Student: The target is a YdhG-like domain-containing protein from Cellulophaga: MKPAEEYIYNAPENYRPILMHLHGTIVRTLPSVDLKFKYKLPYFYVDDSPFCHLNYNKNYVDLVFKNGQYLTKYTELLVVDGRKKMKSLRYTSLEEVNDTVLVAVVKDAYQVRHKKFYGN

The starting design is an 82-residue minibinder: MKSKEEKILESMKKQLEELKKRAKEAGVKNVAGINELLIYVSDALEAEENGSVSKEKIEERIGYAKKMLKLLKKIYNKKINQ

The two are predicted to dock like this:
Amino acid sequence: MKPAEEYIYNAPENYRPILMHLHGTIVRTLPSVDLKFKYKLPYFYVDDSPFCHLNYNKNYVDLVFKNGQYLTKYTELLVVDGRKKMKSLRYTSLEEVNDTVLVAVVKDAYQVRHKKFYGN
Amino acid sequence: MKSKEEKILESMKKQLEELKKRAKEAGVKNVAGINELLIYVSDALEAEENGSVSKEKIEERIGYAKKMLKLLKKIYNKKINQ
């Protein structure tokens, strides 16, 4: 079993469907994406570069965009949490996932995927 | 004319629909995981029918879906038998 898939399989029952939904939506939305396991987390790669990753803790499921600093869509819904460059969409339930917002932010991140991330 | 990949995806869809039916008949209330995999498989089936995804990428989607289907069967069969 691939480690990134195992991460989703082993998620708490209330978060597993959220992670499954985010994974499926990202795969459907992007022209080509590779799911890898980096830093003990599921990382989505586009053109052999990190694009976004999944995480969770006791409080939420976290979708983290590497190039968050360049995003322009739905920025009022993006969580910064003391980070300078990365931004997140965060969910506590499947009902909170707005597919219109999710798809728009993923596409926005794709348009800026090649912009410099300082320290790459 | 159905590809091999379409037949596999259709079979997985039928298995998920049956698992969902059995879970609901047994009183299992939370079927969100089954619903999410149904969406994933249905999207993959549409992409295969439309030819909008490469053979490599459809095979990756099938591989993921098979592993997740195996896990969901294990989880829900246990809940059904409780």

Where do they meet?

Tutor: Binder helices 2 and 3 cover a mostly helical site. On helix 2, E36 hydrogen-bonds to target H21, Y40 rests on target H23 and G24, and D43 pairs with target R28. Helix 3 sets Y64 against target E5 and H23. These structures and all the outcomes are computed predictions, with no binding measurements behind them.

Student: What does L37N/D43V do to the binder?

Tutor: It is predicted to be strongly deleterious, so the start remains the parent sequence. No reliable pose emerges. Valine cannot keep the salt bridge to target R28, and asparagine may weaken helix 2.

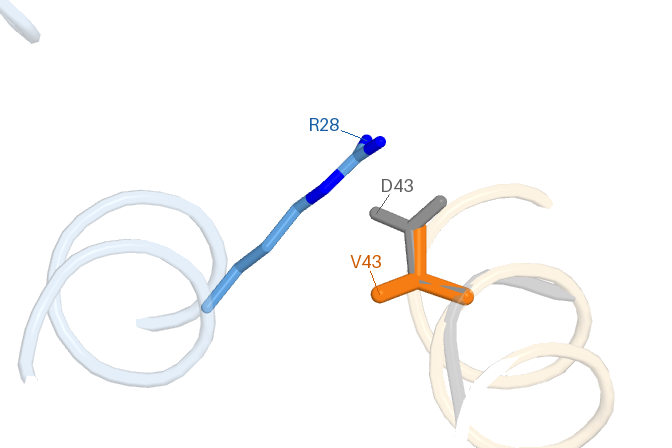
D43V overlaid on the parent pose near target R28, with the old side chain gray, the new orange and target residues blue. Throughout, dashed lines are the polar contacts of just the one model drawn; the text goes by what most predictions agree on, which may be fewer bonds.

Student: And G33E/L71I?

Tutor: Predicted binding is improved, and this becomes the parent sequence. Glycine only grazes target P17 and M20, whereas glutamate lies against both and forms a salt bridge with target R16, which plausibly outweighs repulsion from target E13. Either residue at 71 contacts target Y9.

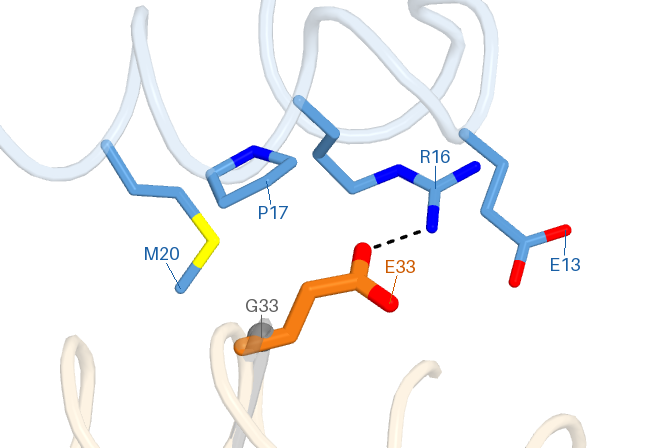
G33E beside target E13, R16, P17 and M20.

Student: How about L37I/L72R?

Tutor: That scores far below the parent sequence. Both leucines merely brush target M20, so contacts don't explain why the binder's placement becomes uncertain. They may support its own fold.

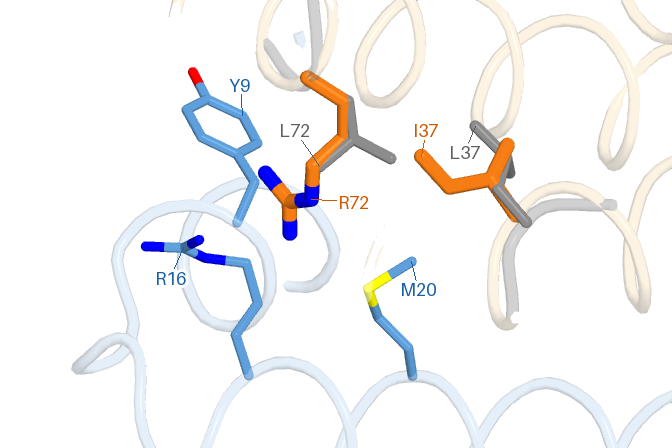
L37I/L72R overlaid on the parent pose near target Y9, R16 and M20.

Student: What happens with E33A/D43I?

Tutor: It is expected to hurt badly. The acids that pair with target R16 and R28 both disappear, and no dependable pose remains. Either loss could be responsible.

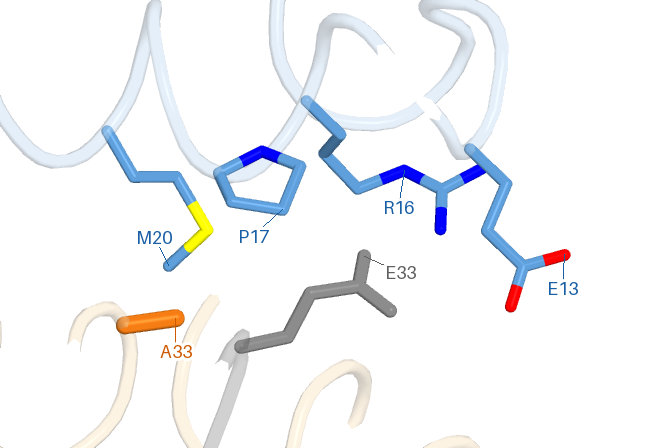
E33A beside target E13, R16, P17 and M20.

Student: And E60R/Y64D?

Tutor: Predicted binding is reduced. Removing E60 ends a like-charge encounter with target D34, but R60 finds no lasting partner. The binder sits differently, with D64 against target Y118, perhaps because it lacks the ring that rests on target E5 and H23.

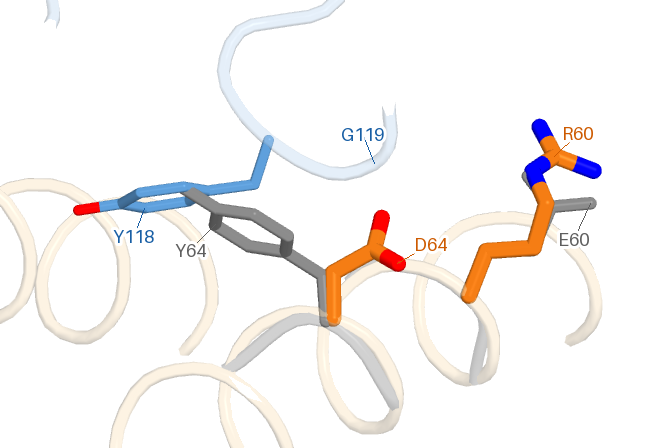
E60R/Y64D near target Y118 and G119, with the old binder overlaid on the new pose.

Student: What about D43P/R61K?

Tutor: This design is predicted to be highly deleterious. Proline gives up the salt bridge to target R28 and probably distorts helix 2, while lysine hardly reaches target V27, where arginine rests. Binder K57 also loses its hydrogen bond to the target V33 backbone.

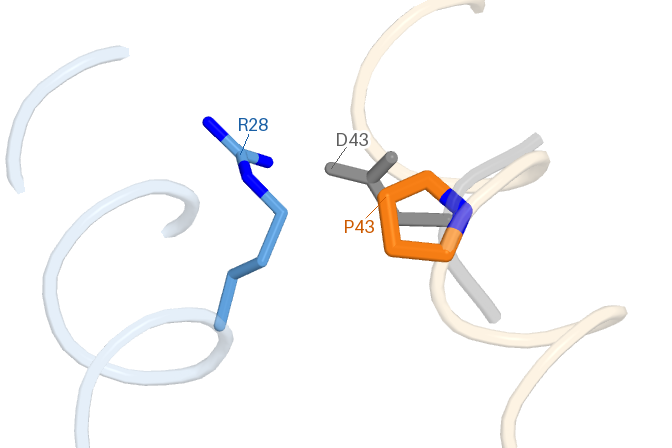
D43P beside target R28.

Student: How does V53E/Y64A fare?

Tutor: It scores far below the parent sequence, with no trustworthy pose. Binder V53 is a loop residue without a consistent target contact, so losing the tyrosine's packing on target E5 and H23 is the likelier cause.

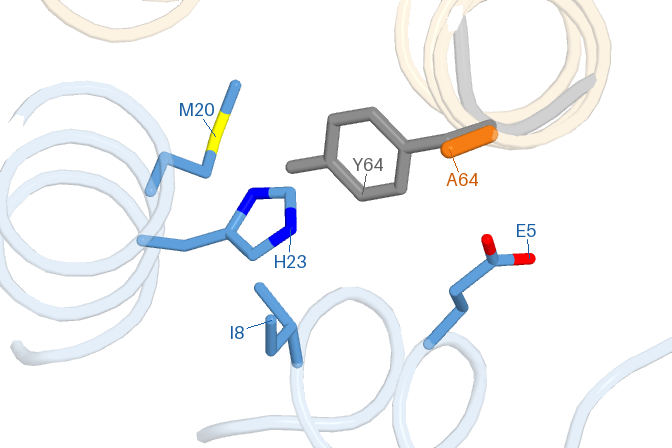
Y64A overlaid on the parent pose near target E5, I8, M20 and H23.

Student: And E33D/K79R?

Tutor: Predicted binding is sharply reduced, although both charges are conserved. The shorter aspartate keeps the salt bridge to target R16 but no longer lies against target P17. R79 still pairs with target E13, but approaches the positive R16. Binder K57 also loses target V33 and D34, bonding to the target P31 backbone instead. Side-chain shape seems to matter alongside charge.

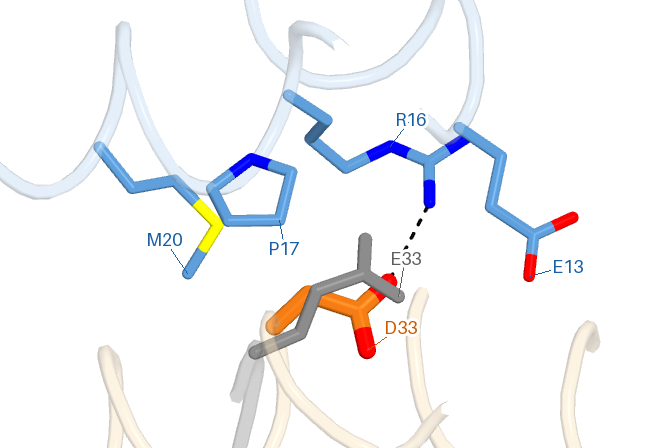
E33D beside target E13, R16, P17 and M20.

Student: What does L72H/K79R do?

Tutor: It is expected to hurt greatly. The binder adopts another pose: position 72 trades a glancing contact with target M20 for target Y118, and 79 leaves target E13 for the target G82 backbone. K79R never appears alone, so its share is unclear.

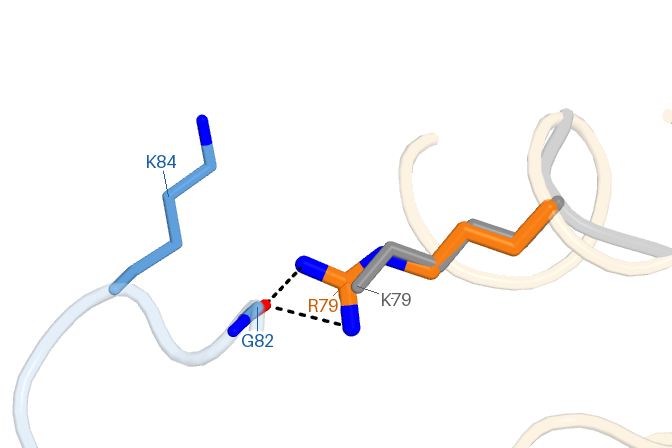
K79R near target G82 and K84, with the old binder overlaid on the new pose.

Student: How about E36N/Y64Q?

Tutor: That is predicted to be strongly deleterious, leaving the placement unresolved. Asparagine may be too short to reproduce the contacts of E36 with target M20 and H21, and glutamine offers no aromatic face to target H23.

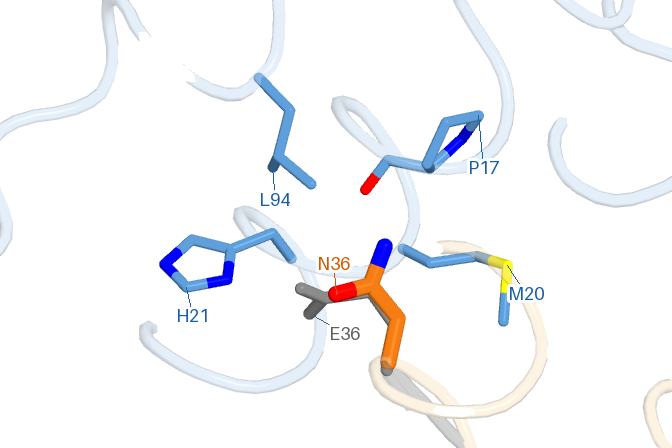
E36N overlaid on the parent pose near target P17, M20, H21 and L94.

Student: And E33S/E36D?

Tutor: It scores far below the parent sequence, without a convincing pose. Serine cannot form the salt bridge to target R16, and aspartate has less reach toward target H21. Both also offer less surface to target M20, which may add to the cost.

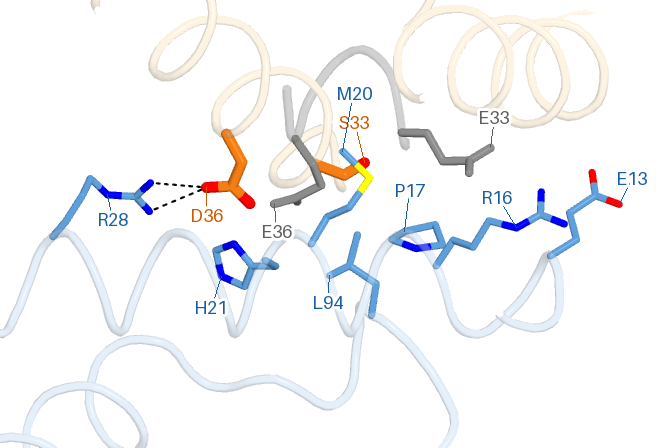
E33S/E36D near target R16, P17, M20 and H21.

Student: What happens with E36S/R61L?

Tutor: Predicted binding is greatly reduced. Serine loses the hold on target M20 and H21. Leucine keeps target V27 and adds R28, but the binder shifts, and its Y40 leaves target H23. New hydrogen bonds from binder K57 and Y64 to the target backbone apparently cannot compensate.

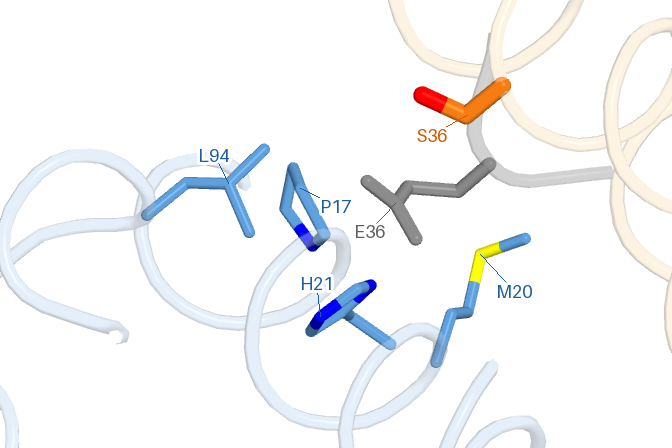
E36S beside target P17, M20, H21 and L94.

Student: And S54P/I71L?

Tutor: This is predicted to be beneficial and becomes the parent sequence. The restored leucine keeps target Y9 and adds target R16, while binder E60 swaps its proximity to target D34 for a salt bridge with target K2. Neither residue at 54 holds the target, though proline may stiffen the loop. Either substitution could supply the gain.

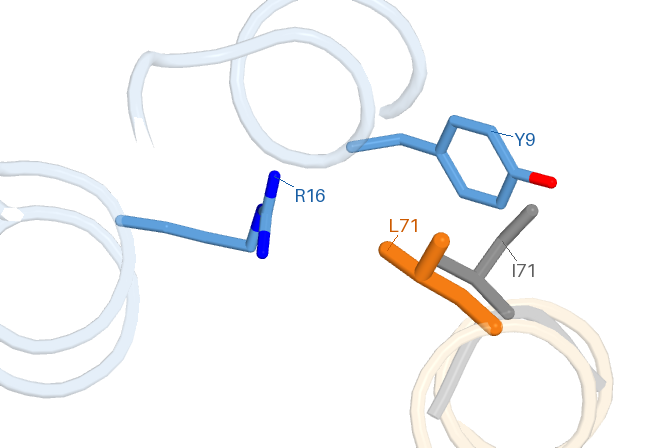
I71L beside target Y9 and R16.

Student: What about K57Y/K67L?

Tutor: It is expected to hurt. Leucine extends position 67's contact from target M1 to E5 and Y9 as well, and tyrosine rests on target V27 and bonds to its backbone. However, the links from K57 to target V33 and D34 are gone, and they may be worth more.

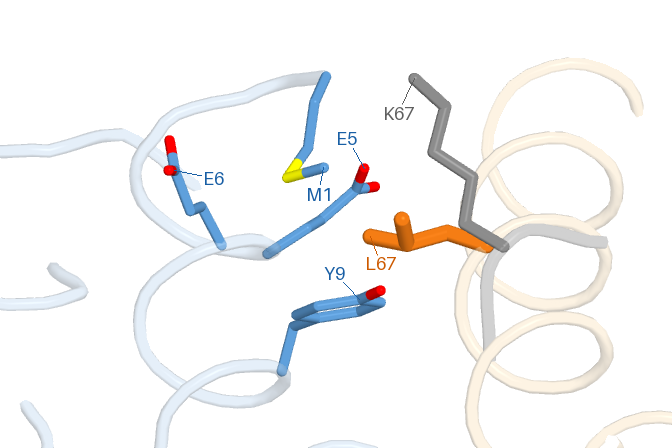
K67L beside target M1, E5, E6 and Y9.

Student: How does E36W/R61N fare?

Tutor: It scores far below the parent sequence and cannot be placed reliably. Tryptophan may be too bulky where glutamate fits among target P17, M20, H21 and L94, and asparagine may fall short of target V27.

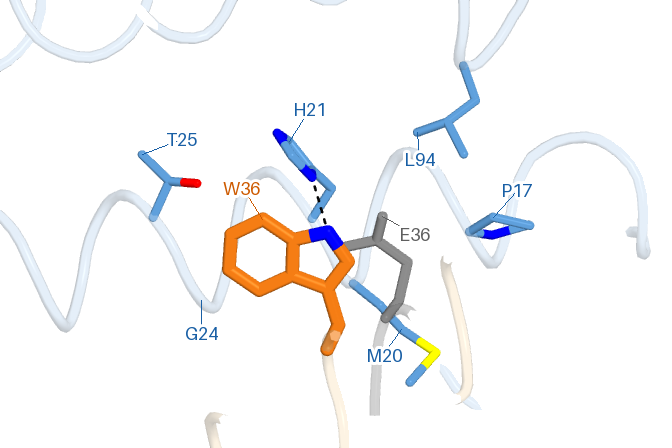
E36W near target P17, M20, H21 and L94.

Student: And Y64T/K67Q?

Tutor: Predicted binding is much reduced. Threonine gains a hydrogen bond to target E5 but loses target H23, while glutamine, like lysine, touches target M1. Binder M68 and L71 also lose target M20 and R16, respectively, suggesting looser packing along helix 3.

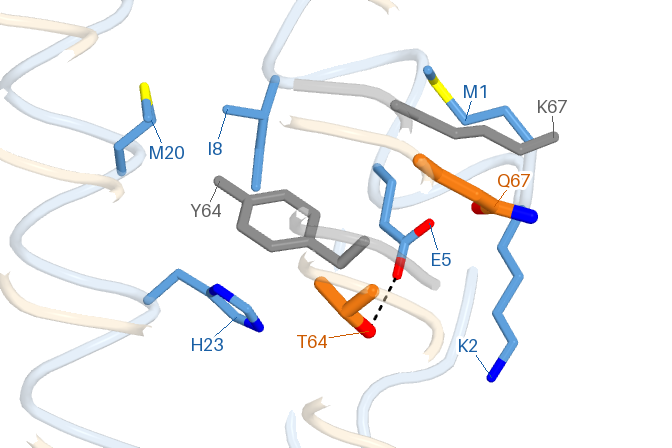
Y64T/K67Q near target M1, E5, M20 and H23.

Student: Which design is best overall?

Tutor: The one carrying G33E/S54P, with leucine back at 71: MKSKEEKILESMKKQLEELKKRAKEAGVKNVAEINELLIYVSDALEAEENGSVPKEKIEERIGYAKKMLKLLKKIYNKKINQ

It scores far above the start, and its interface is predicted with confidence.

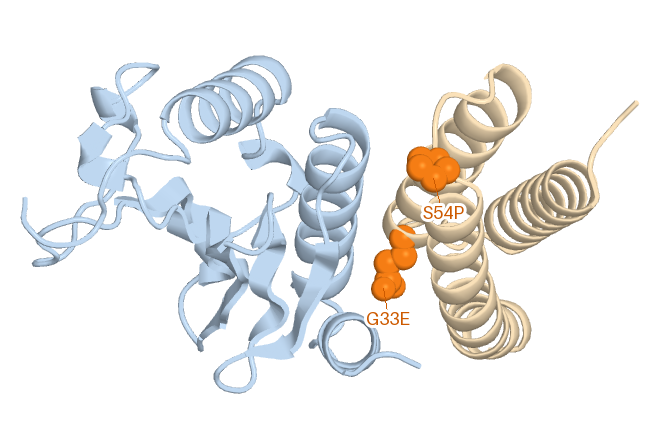
The final complex, with the target pale blue, the binder pale orange and G33E/S54P as orange spheres.

Student: So what does this target want from a binder?

Tutor: On helix 2, the predictions favor glutamates at 33 and 36, long enough to cover target P17 and M20 while reaching R16 and H21. Binder Y40 covers target H23 and G24, and binder D43 pairs with target R28.

On helix 3, they favor an aromatic ring at 64 against target H23, and hydrophobic M68 and L71 against target Y9 and R16. Binder R61 rests on target V27, while binder K57, E60 and K79 pair with target D34, K2 and E13, respectively.

Because the substitutions come in pairs, these individual preferences are inferences. Still, the predictions argue against shortening the helix 2 glutamates, removing the acid at 43 or the ring at 64, placing proline within a helix, or replacing binder L37 and L72 just because they scarcely meet the target.